Minibinder edits against HypA

The site on hydrogenase maturation factor HypA, from an unclassified Candidatus Omnitrophota organism, posed a problem of mixed chemistry. Its loops and strands set nonpolar side chains beside charged residues and exposed backbone, so a binder had to cover greasy surface without stranding polar groups. All structures and outcomes here were computed, with predictions rather than assays deciding each result.

Target sequence: MHDIMFAGRIVDLLKDKIGKGAEQKHIVVNIALGPFTHVTAESLRSAFRILIEKESLENVVLNIQTNDVVIKCKKCGASEKIIKPVAVCPECGWGDFEIENAEEFVIQSIEIKEA

Starting minibinder, 94 residues: SKEAELWAQYYLLYLIKKLSKQTGVSEDEIREMFRGKSQEEKIDVLVQIMKEKGLLGYFTPEEARKMLVEQAEQFAETELAREVNPDMRALAQQ

Backbone model:
């Protein structure tokens, strides 16, 4: 469901930005997926492939980065990339955190290259 | 498990940020409402804010509560699977 929505946002941006001038070019869209989204890189690519075939778009490649959870300690301000969760800040022992990277989906850039 | 509960706690902190952005209620106000509460009670706080701000749509508060519990549990299960399978993490980073 959200994968179709995100894929549609990519197509909309491409139509807005690329116009006729992008013919015969290779286009790379750089995307970041946040850690809290249920959308995977695979599901996003699958939804996007369906849309670009329907829209007859140029060769477009998605470069998708999936971010790890990053927390910030509310007391000392240390930021930590989390692979294994922690109950307390490793730097100071404080137990309150905030999420630093809550964004679910970001189109970071579009790169246009000659074929 | 303990790790699953910690992952679910991070999901609730994410929901604070998301709900704060949607409603204008400050993150610190929501975090203060969490003080001394169980994870179930924290979810009840979030659902009550959603109700008061008109974000439930067609869902009842109990349906919304169940949805948030399921989302937090699914997030925790996904992150636990990533810990066990490093190759899944590498693919996700591409």
């Amino acid at each position: 469901m959200h994968d179709i929505m995100f894929a549609g946002r990519i197509v909309d941006l491409l139509k807005d930005k690329i116009g006729k001038g992008a013919e015969q070019k290779h286009i790379v869209v750089n995307i970041a997926l946040g850690p809290f989204t249920h959308v995977t890189a695979e599901s996003l690519r699958s939804a996007f492939r369906i849309l670009i075939e329907k829209e007859s778009l140029e060769n477009v490649v998605l470069n998708i980065q999936t971010n790890d959870v990053v927390i910030k300690c509310k007391k000392c301000g240390a930021s930590e990339k989390i692979i294994k969760p922690v109950a307390v800040c490793p730097e100071c022992g404080w137990g309150d955190f905030e999420i630093e990277n809550a964004e679910e989906f970001v189109i970071q850039s579009i790169e246009i290259k000659e074929a | 498990s303990k790790e699953a509960e910690l992952w679910a706690q991070y999901y609730l902190l994410y929901l604070i940020k998301k709900l704060s952005k949607q409603t204008g209620v400050s993150e610190d106000e929501i975090r203060e409402m969490f003080r001394g509460k169980s994870q179930e009670e924290k979810i009840d706080v979030l659902v009550q804010i959603m109700k008061e701000k008109g974000l439930l749509g067609y869902f009842t508060p109990e349906e919304a509560r169940k949805m948030l519990v399921e989302q937090a549990e699914q997030f925790a299960e996904t992150e636990l699977a990533r810990e066990v399978n490093p190759d899944m993490r590498a693919l996700a980073q591409q």

The binder's first helix lay across the site. Its L6, W7 and Y10 gathered around the target loop from I82 to A87, its L13 and K17 met target I99, and its Y11 and Y14 joined F75 of helix 4 against target F36. Binder helix 5 reached target T66 and D68. Each mutant was made from the best binder so far, called the reference, and its edits were kept only if it became the new reference.

Against the target, the A92N mutant was predicted to perform on par with the starting design, which remained the reference. In helix 5, a backbone hydrogen bond from alanine to target T66 gave way to asparagine packing on that residue, while binder E83 gained contact with target K84. These changes may have roughly cancelled.

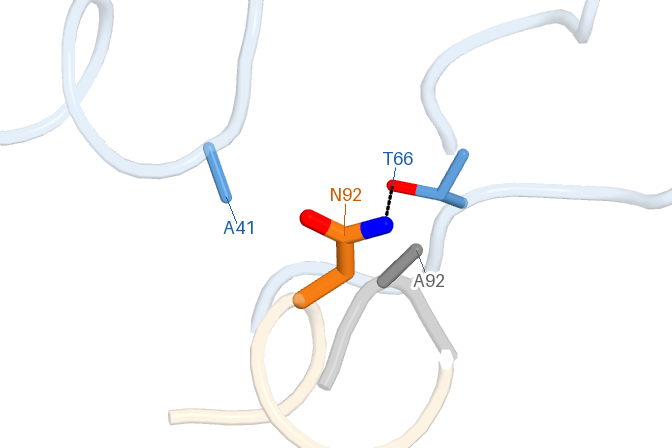
A92N near target A41 and T66, with the old side chain gray, the new one orange and target residues blue. Throughout, dashed lines are the polar contacts of just the one model drawn; the discussion ignores those that don't recur across predictions.

The K51E, E79Q and D87A mutant was built from the reference and was predicted to be the stronger binder, so it became the reference. In helix 4, Q79 grazed target P35, as glutamate had, and also V69. Binder positions 51 and 87 made no lasting target contact before or after. A neutral amide may have suited those nonpolar neighbors better than a carboxylate, but no edit could be credited individually.

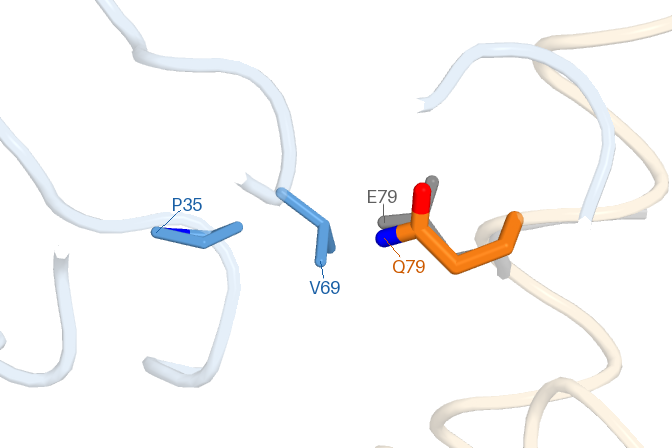
E79Q beside target P35 and V69.

For L6M with K18R, the prediction was a setback. Methionine covered target P85, V86 and A87 just as leucine had, and arginine, like lysine, only brushed target E104. Binder R31 and R89 even gained salt bridges to target D96 and D68, respectively. The contacts did not explain the decline.

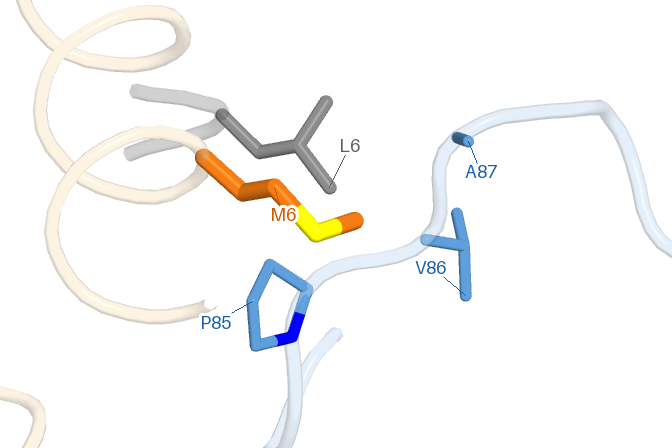
L6M beside target P85, V86 and A87.

Versus the reference, L6A was predicted to bind far worse. Alanine still touched target P85 but no longer reached V86 or A87, which suggested that leucine's bulk was needed to cover this nonpolar stretch of loop. The salt bridges to target D96 and D68 appeared again and did not compensate.

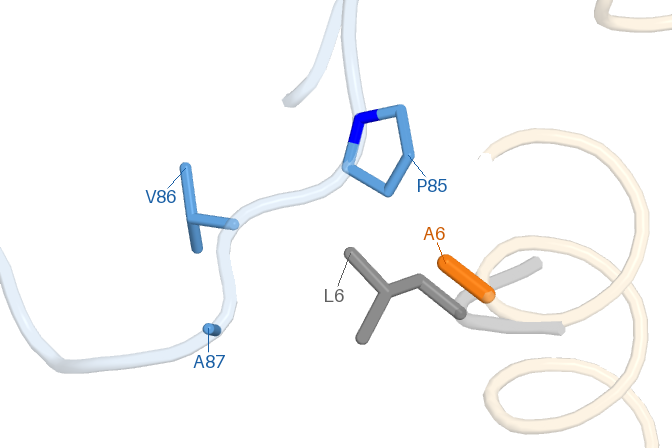
L6A beside target P85, V86 and A87.

Against the target, the Y11W and K18Y mutant was predicted to perform far worse than the reference. Tryptophan kept the contact with target F36 and added H38, while tyrosine at binder position 18 lost lysine's glancing contact with target E104. The larger ring may have fitted poorly, or a positive charge near that glutamate may have mattered.

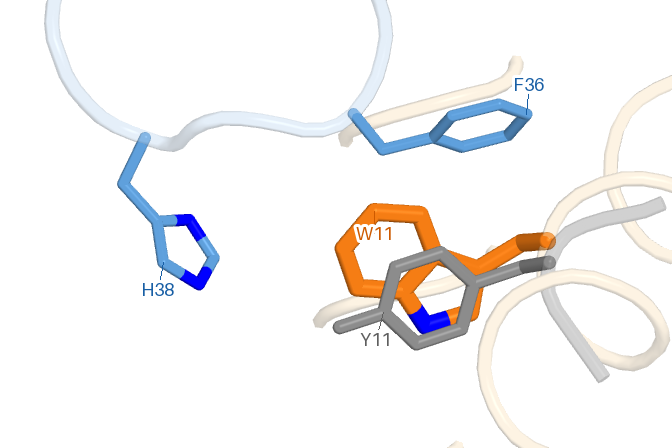
Y11W beside target F36 and H38.

Built from the reference, the E70S mutant was computed to be the stronger binder and was carried forward. Neither glutamate nor serine at this helix 4 position held any steady contact with the target. Removing a negative charge might have helped indirectly, but the contacts offered no explanation.

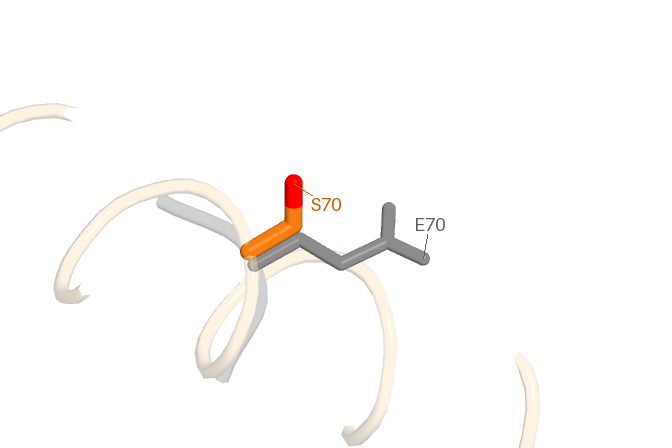
E70S, with no target residue near enough to be drawn.

For Y10T with A92Y, the prediction was a large setback. Binder Y10 had lain against target I71, I82 and P85 and hydrogen-bonded to the backbone of V86. Threonine touched only target F36, and binder L6 also lost target V86. Binder Y92 preserved the backbone hydrogen bonds with target T66 and added packing there. The loss of Y10 therefore seemed the likelier cause, although the edits were not separated.

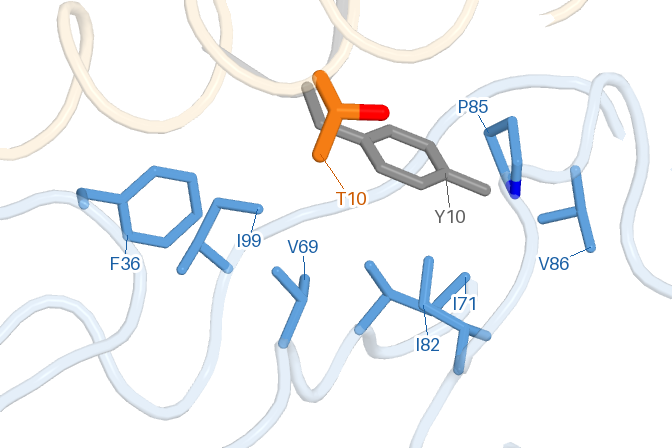
Y10T among target F36, I71, I82, P85 and V86.

Versus the reference, K17R with F75M was predicted to bind far worse, and the mutant could not be placed reliably on the target. Binder K17 had formed a salt bridge with target E98, hydrogen-bonded to the I99 backbone and rested against I99 and A102. Binder F75 had met target F36. Either the bulkier charged tip or the missing aromatic ring could have been responsible.

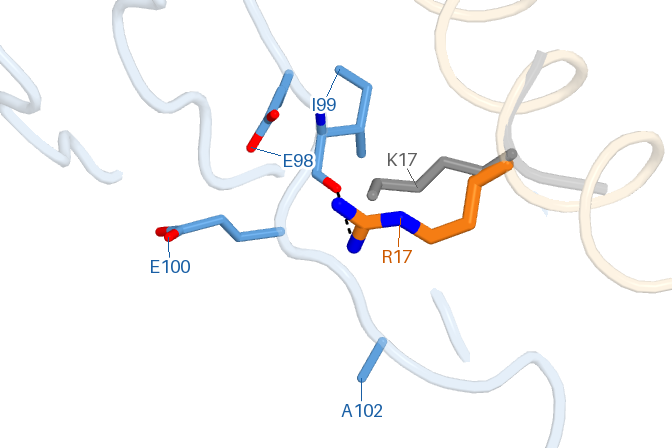
K17R near target E98, I99, E100 and A102.

Against the target, the Y10L mutant performed worse than the reference in the prediction. Leucine only skimmed target I71, I82 and P85, along with F36 and I99, and had no hydroxyl to offer the V86 backbone. Binder L6 again lost target V86. This single edit suggested that nonpolar character alone could not replace tyrosine's reach and polar tip.

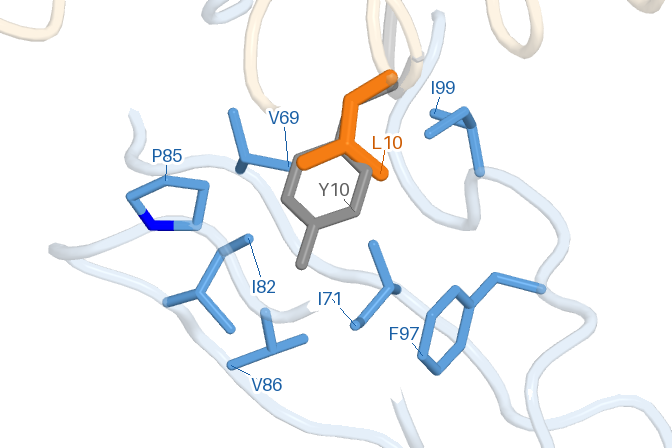
Y10L among target I71, I82, P85, V86 and I99.

The F75Y mutant, made from the reference, was predicted to be much the weaker binder. The ring still sat against target F36, but binder W7 lost target V69 and K84, and binder A92 lost its backbone-to-backbone hydrogen bond with target T66. The added hydroxyl may have been hard to accommodate in these nonpolar surroundings, shifting other parts of the interface.

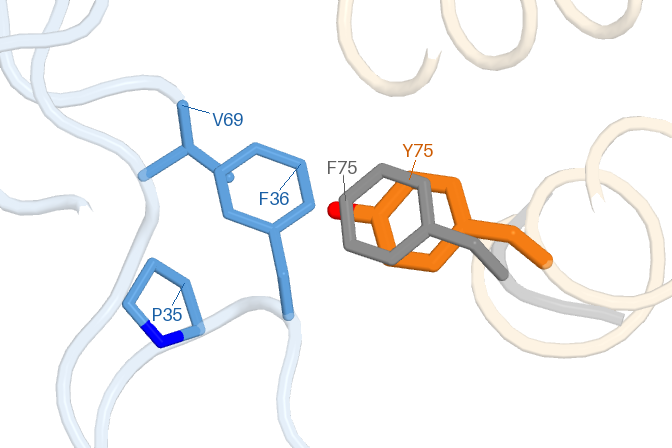
F75Y beside target P35, F36 and V69.

For W7Y with E83Y, the computed result was a setback. Binder W7 had spanned target V69 and I82 through P85. The smaller tyrosine hydrogen-bonded to the target I83 backbone but packed only on P85. In helix 4, binder Y83 settled against target K84, which glutamate had merely grazed. The new contacts probably did not repay the loss of tryptophan's broad face.

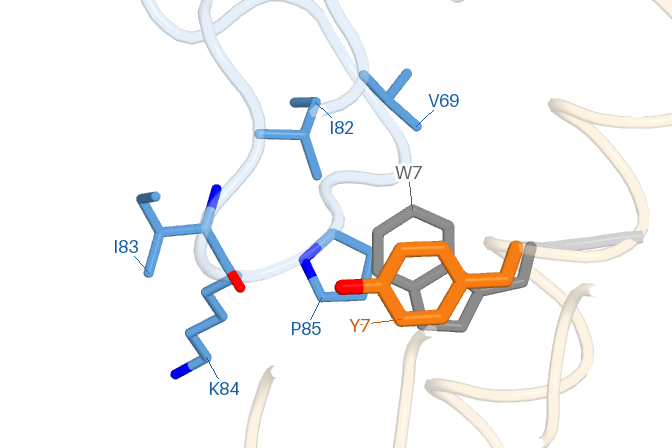
W7Y beside target V69 and I82 through P85.

Versus the reference, Y10K with E83W was expected to bind far worse. The binder adopted a different pose, in which neither new side chain kept a steady hold on the target. Putting a charge where Y10 had met target I71, I82 and P85 was a plausible cause, though the bulky tryptophan could have contributed.

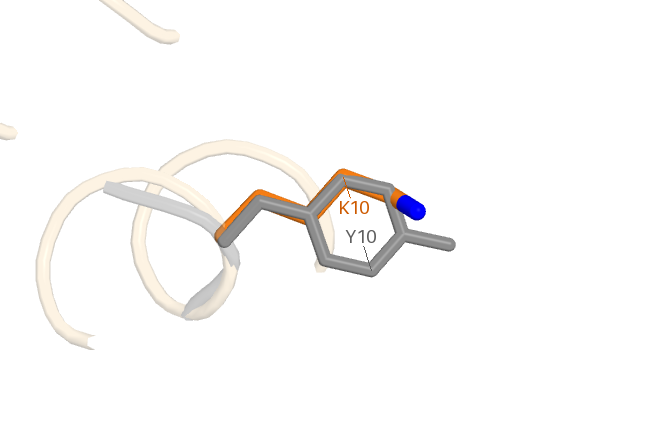
Y10K, with the old binder laid onto the new pose and no target residue near enough to be drawn.

Against the target, the Y11V, R82M and E83L mutant was predicted to perform far worse than the reference. No dependable bound arrangement emerged. Previously, binder Y11 had leaned on target F36, whereas binder R82 had only brushed target T66 and binder E83 the loop around target K84. Shortening Y11 thus threatened the firmest of these contacts, but the blame could not be assigned.

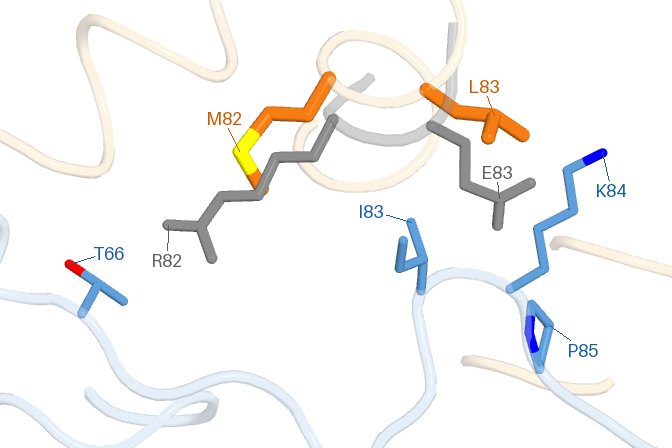
E83L and R82M near target T66, I83, K84 and P85.

The E3V, W7F and F75I mutant was built from the reference and was modelled as by far the weaker binder. Its position on the target was uncertain. In the reference, binder E3 had touched target P85, binder W7 had covered that same loop and target V69, and binder F75 had met target F36. Shrinking both aromatic side chains may have removed too much packing surface.

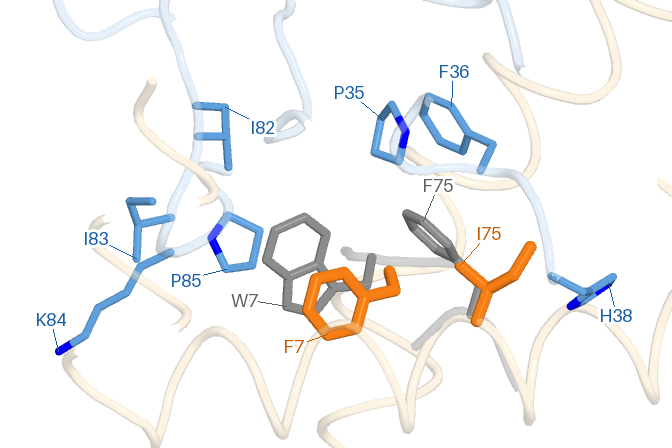
W7F and F75I, laid onto the earlier design's pose, near target F36 and I82 through P85.

For W7Y with A92T, the prediction was a setback. Tyrosine again bonded to the target I83 backbone and here packed on I82 and P85, but lost V69 and K84. Binder T92 retained part of the backbone hydrogen bonding to target T66. Both W7Y mutants thus pointed toward a preference for the larger ring, though neither isolated the edit.

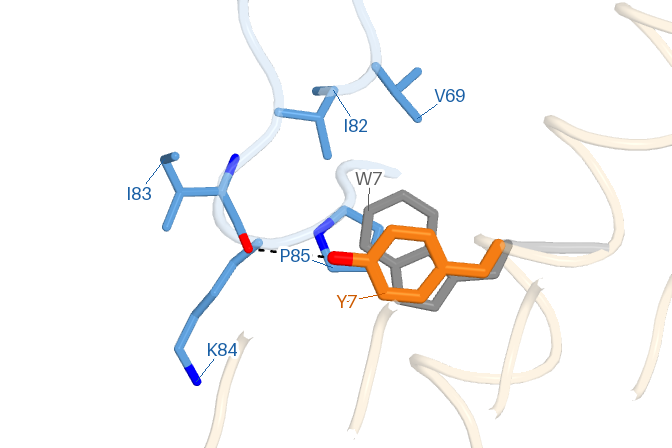
W7Y among target V69, I82, I83, K84 and P85.

Versus the reference, F59R with E83M was predicted to bind better, and both edits were carried forward. Methionine packed against target K84 and P85, where glutamate had made only light contact, while binder W7 gave up target K84. Binder position 59, in a loop, had no steady target contact either way. A flexible nonpolar chain plausibly suited the proline ring and lysine's hydrocarbon stem, although an indirect effect of F59R remained possible.

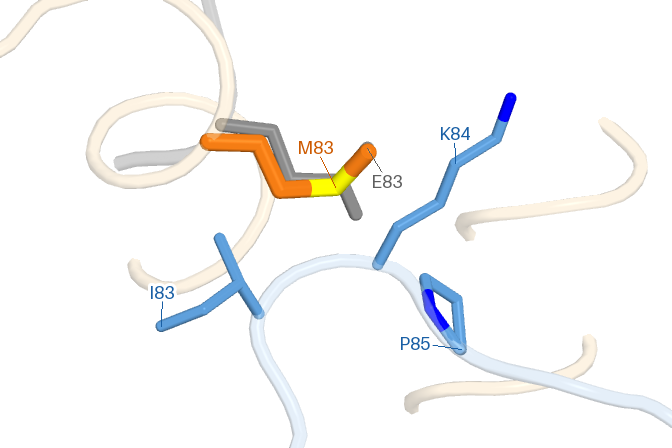
E83M beside target I83, K84 and P85.

Against the target, the L13I, F75Y and Q93H mutant was predicted to perform far worse than the reference. Isoleucine kept leucine's contacts with target F97 and I99, and histidine traded a hydrogen bond to the target T66 backbone for one to D68. Binder Y75 held target F36 but lost V69, which F75 had reached in this reference. Binder W7 also lost target V69, and binder K17 stopped packing on target I99. F75Y was the leading suspect, having been damaging alone.

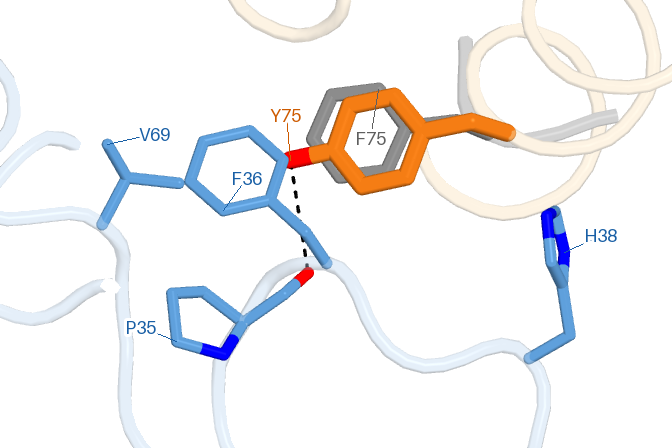
F75Y among target P35, F36, H38 and V69.

Made from the reference, the L6F, W7R and Q93E mutant was predicted to be a far weaker binder. No trustworthy pose was found. Binder L6 and W7 had together covered target V69 and I82, I83 and P85 through A87, while binder Q93 had bonded to the target T66 backbone. A rigid ring and a charge may have fitted that largely nonpolar patch badly, and glutamate may have been repelled by target D68.

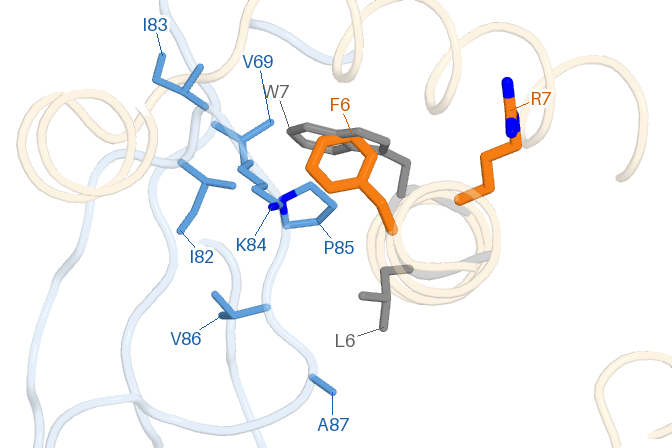
L6F and W7R, laid onto the earlier design's pose, near target V69 and I82 through A87.

The best design overall was the F59R and E83M mutant, which also carried K51E, E70S, E79Q and D87A. It was predicted to bind far better than the start, with a confidently modelled interface.

Final sequence: SKEAELWAQYYLLYLIKKLSKQTGVSEDEIREMFRGKSQEEKIDVLVQIMEEKGLLGYRTPEEARKMLVSQAEQFAETQLARMVNPAMRALAQQ

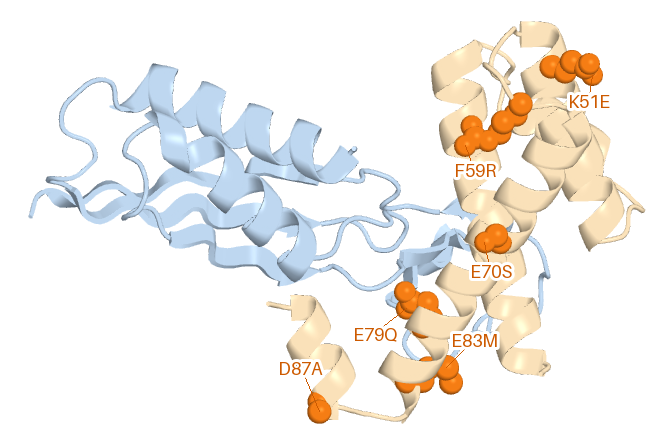
The whole final complex, with the target pale blue, the binder pale orange and side chains that differ from the start as orange spheres.

The predictions favored a binder that covered the target loop from I82 to A87 with leucine at position 6, a broad tryptophan at 7 and a tyrosine at 10 able both to pack and to bond with the target V86 backbone. At target F36 they favored phenylalanine at binder position 75 and, less certainly, tyrosine at 11. Binder L13, Y14 and K17 covered the region from target F97 to E104, but none was tested alone. Improvements all involved replacing acidic residues at the rim or away from the target, including with methionine at binder position 83, although only E70S was isolated. The predictions disfavored shortening L6, replacing Y10 and adding a hydroxyl to F75, and they went against every mutant that altered W7. Salt bridges gained elsewhere did not make up for lost nonpolar packing.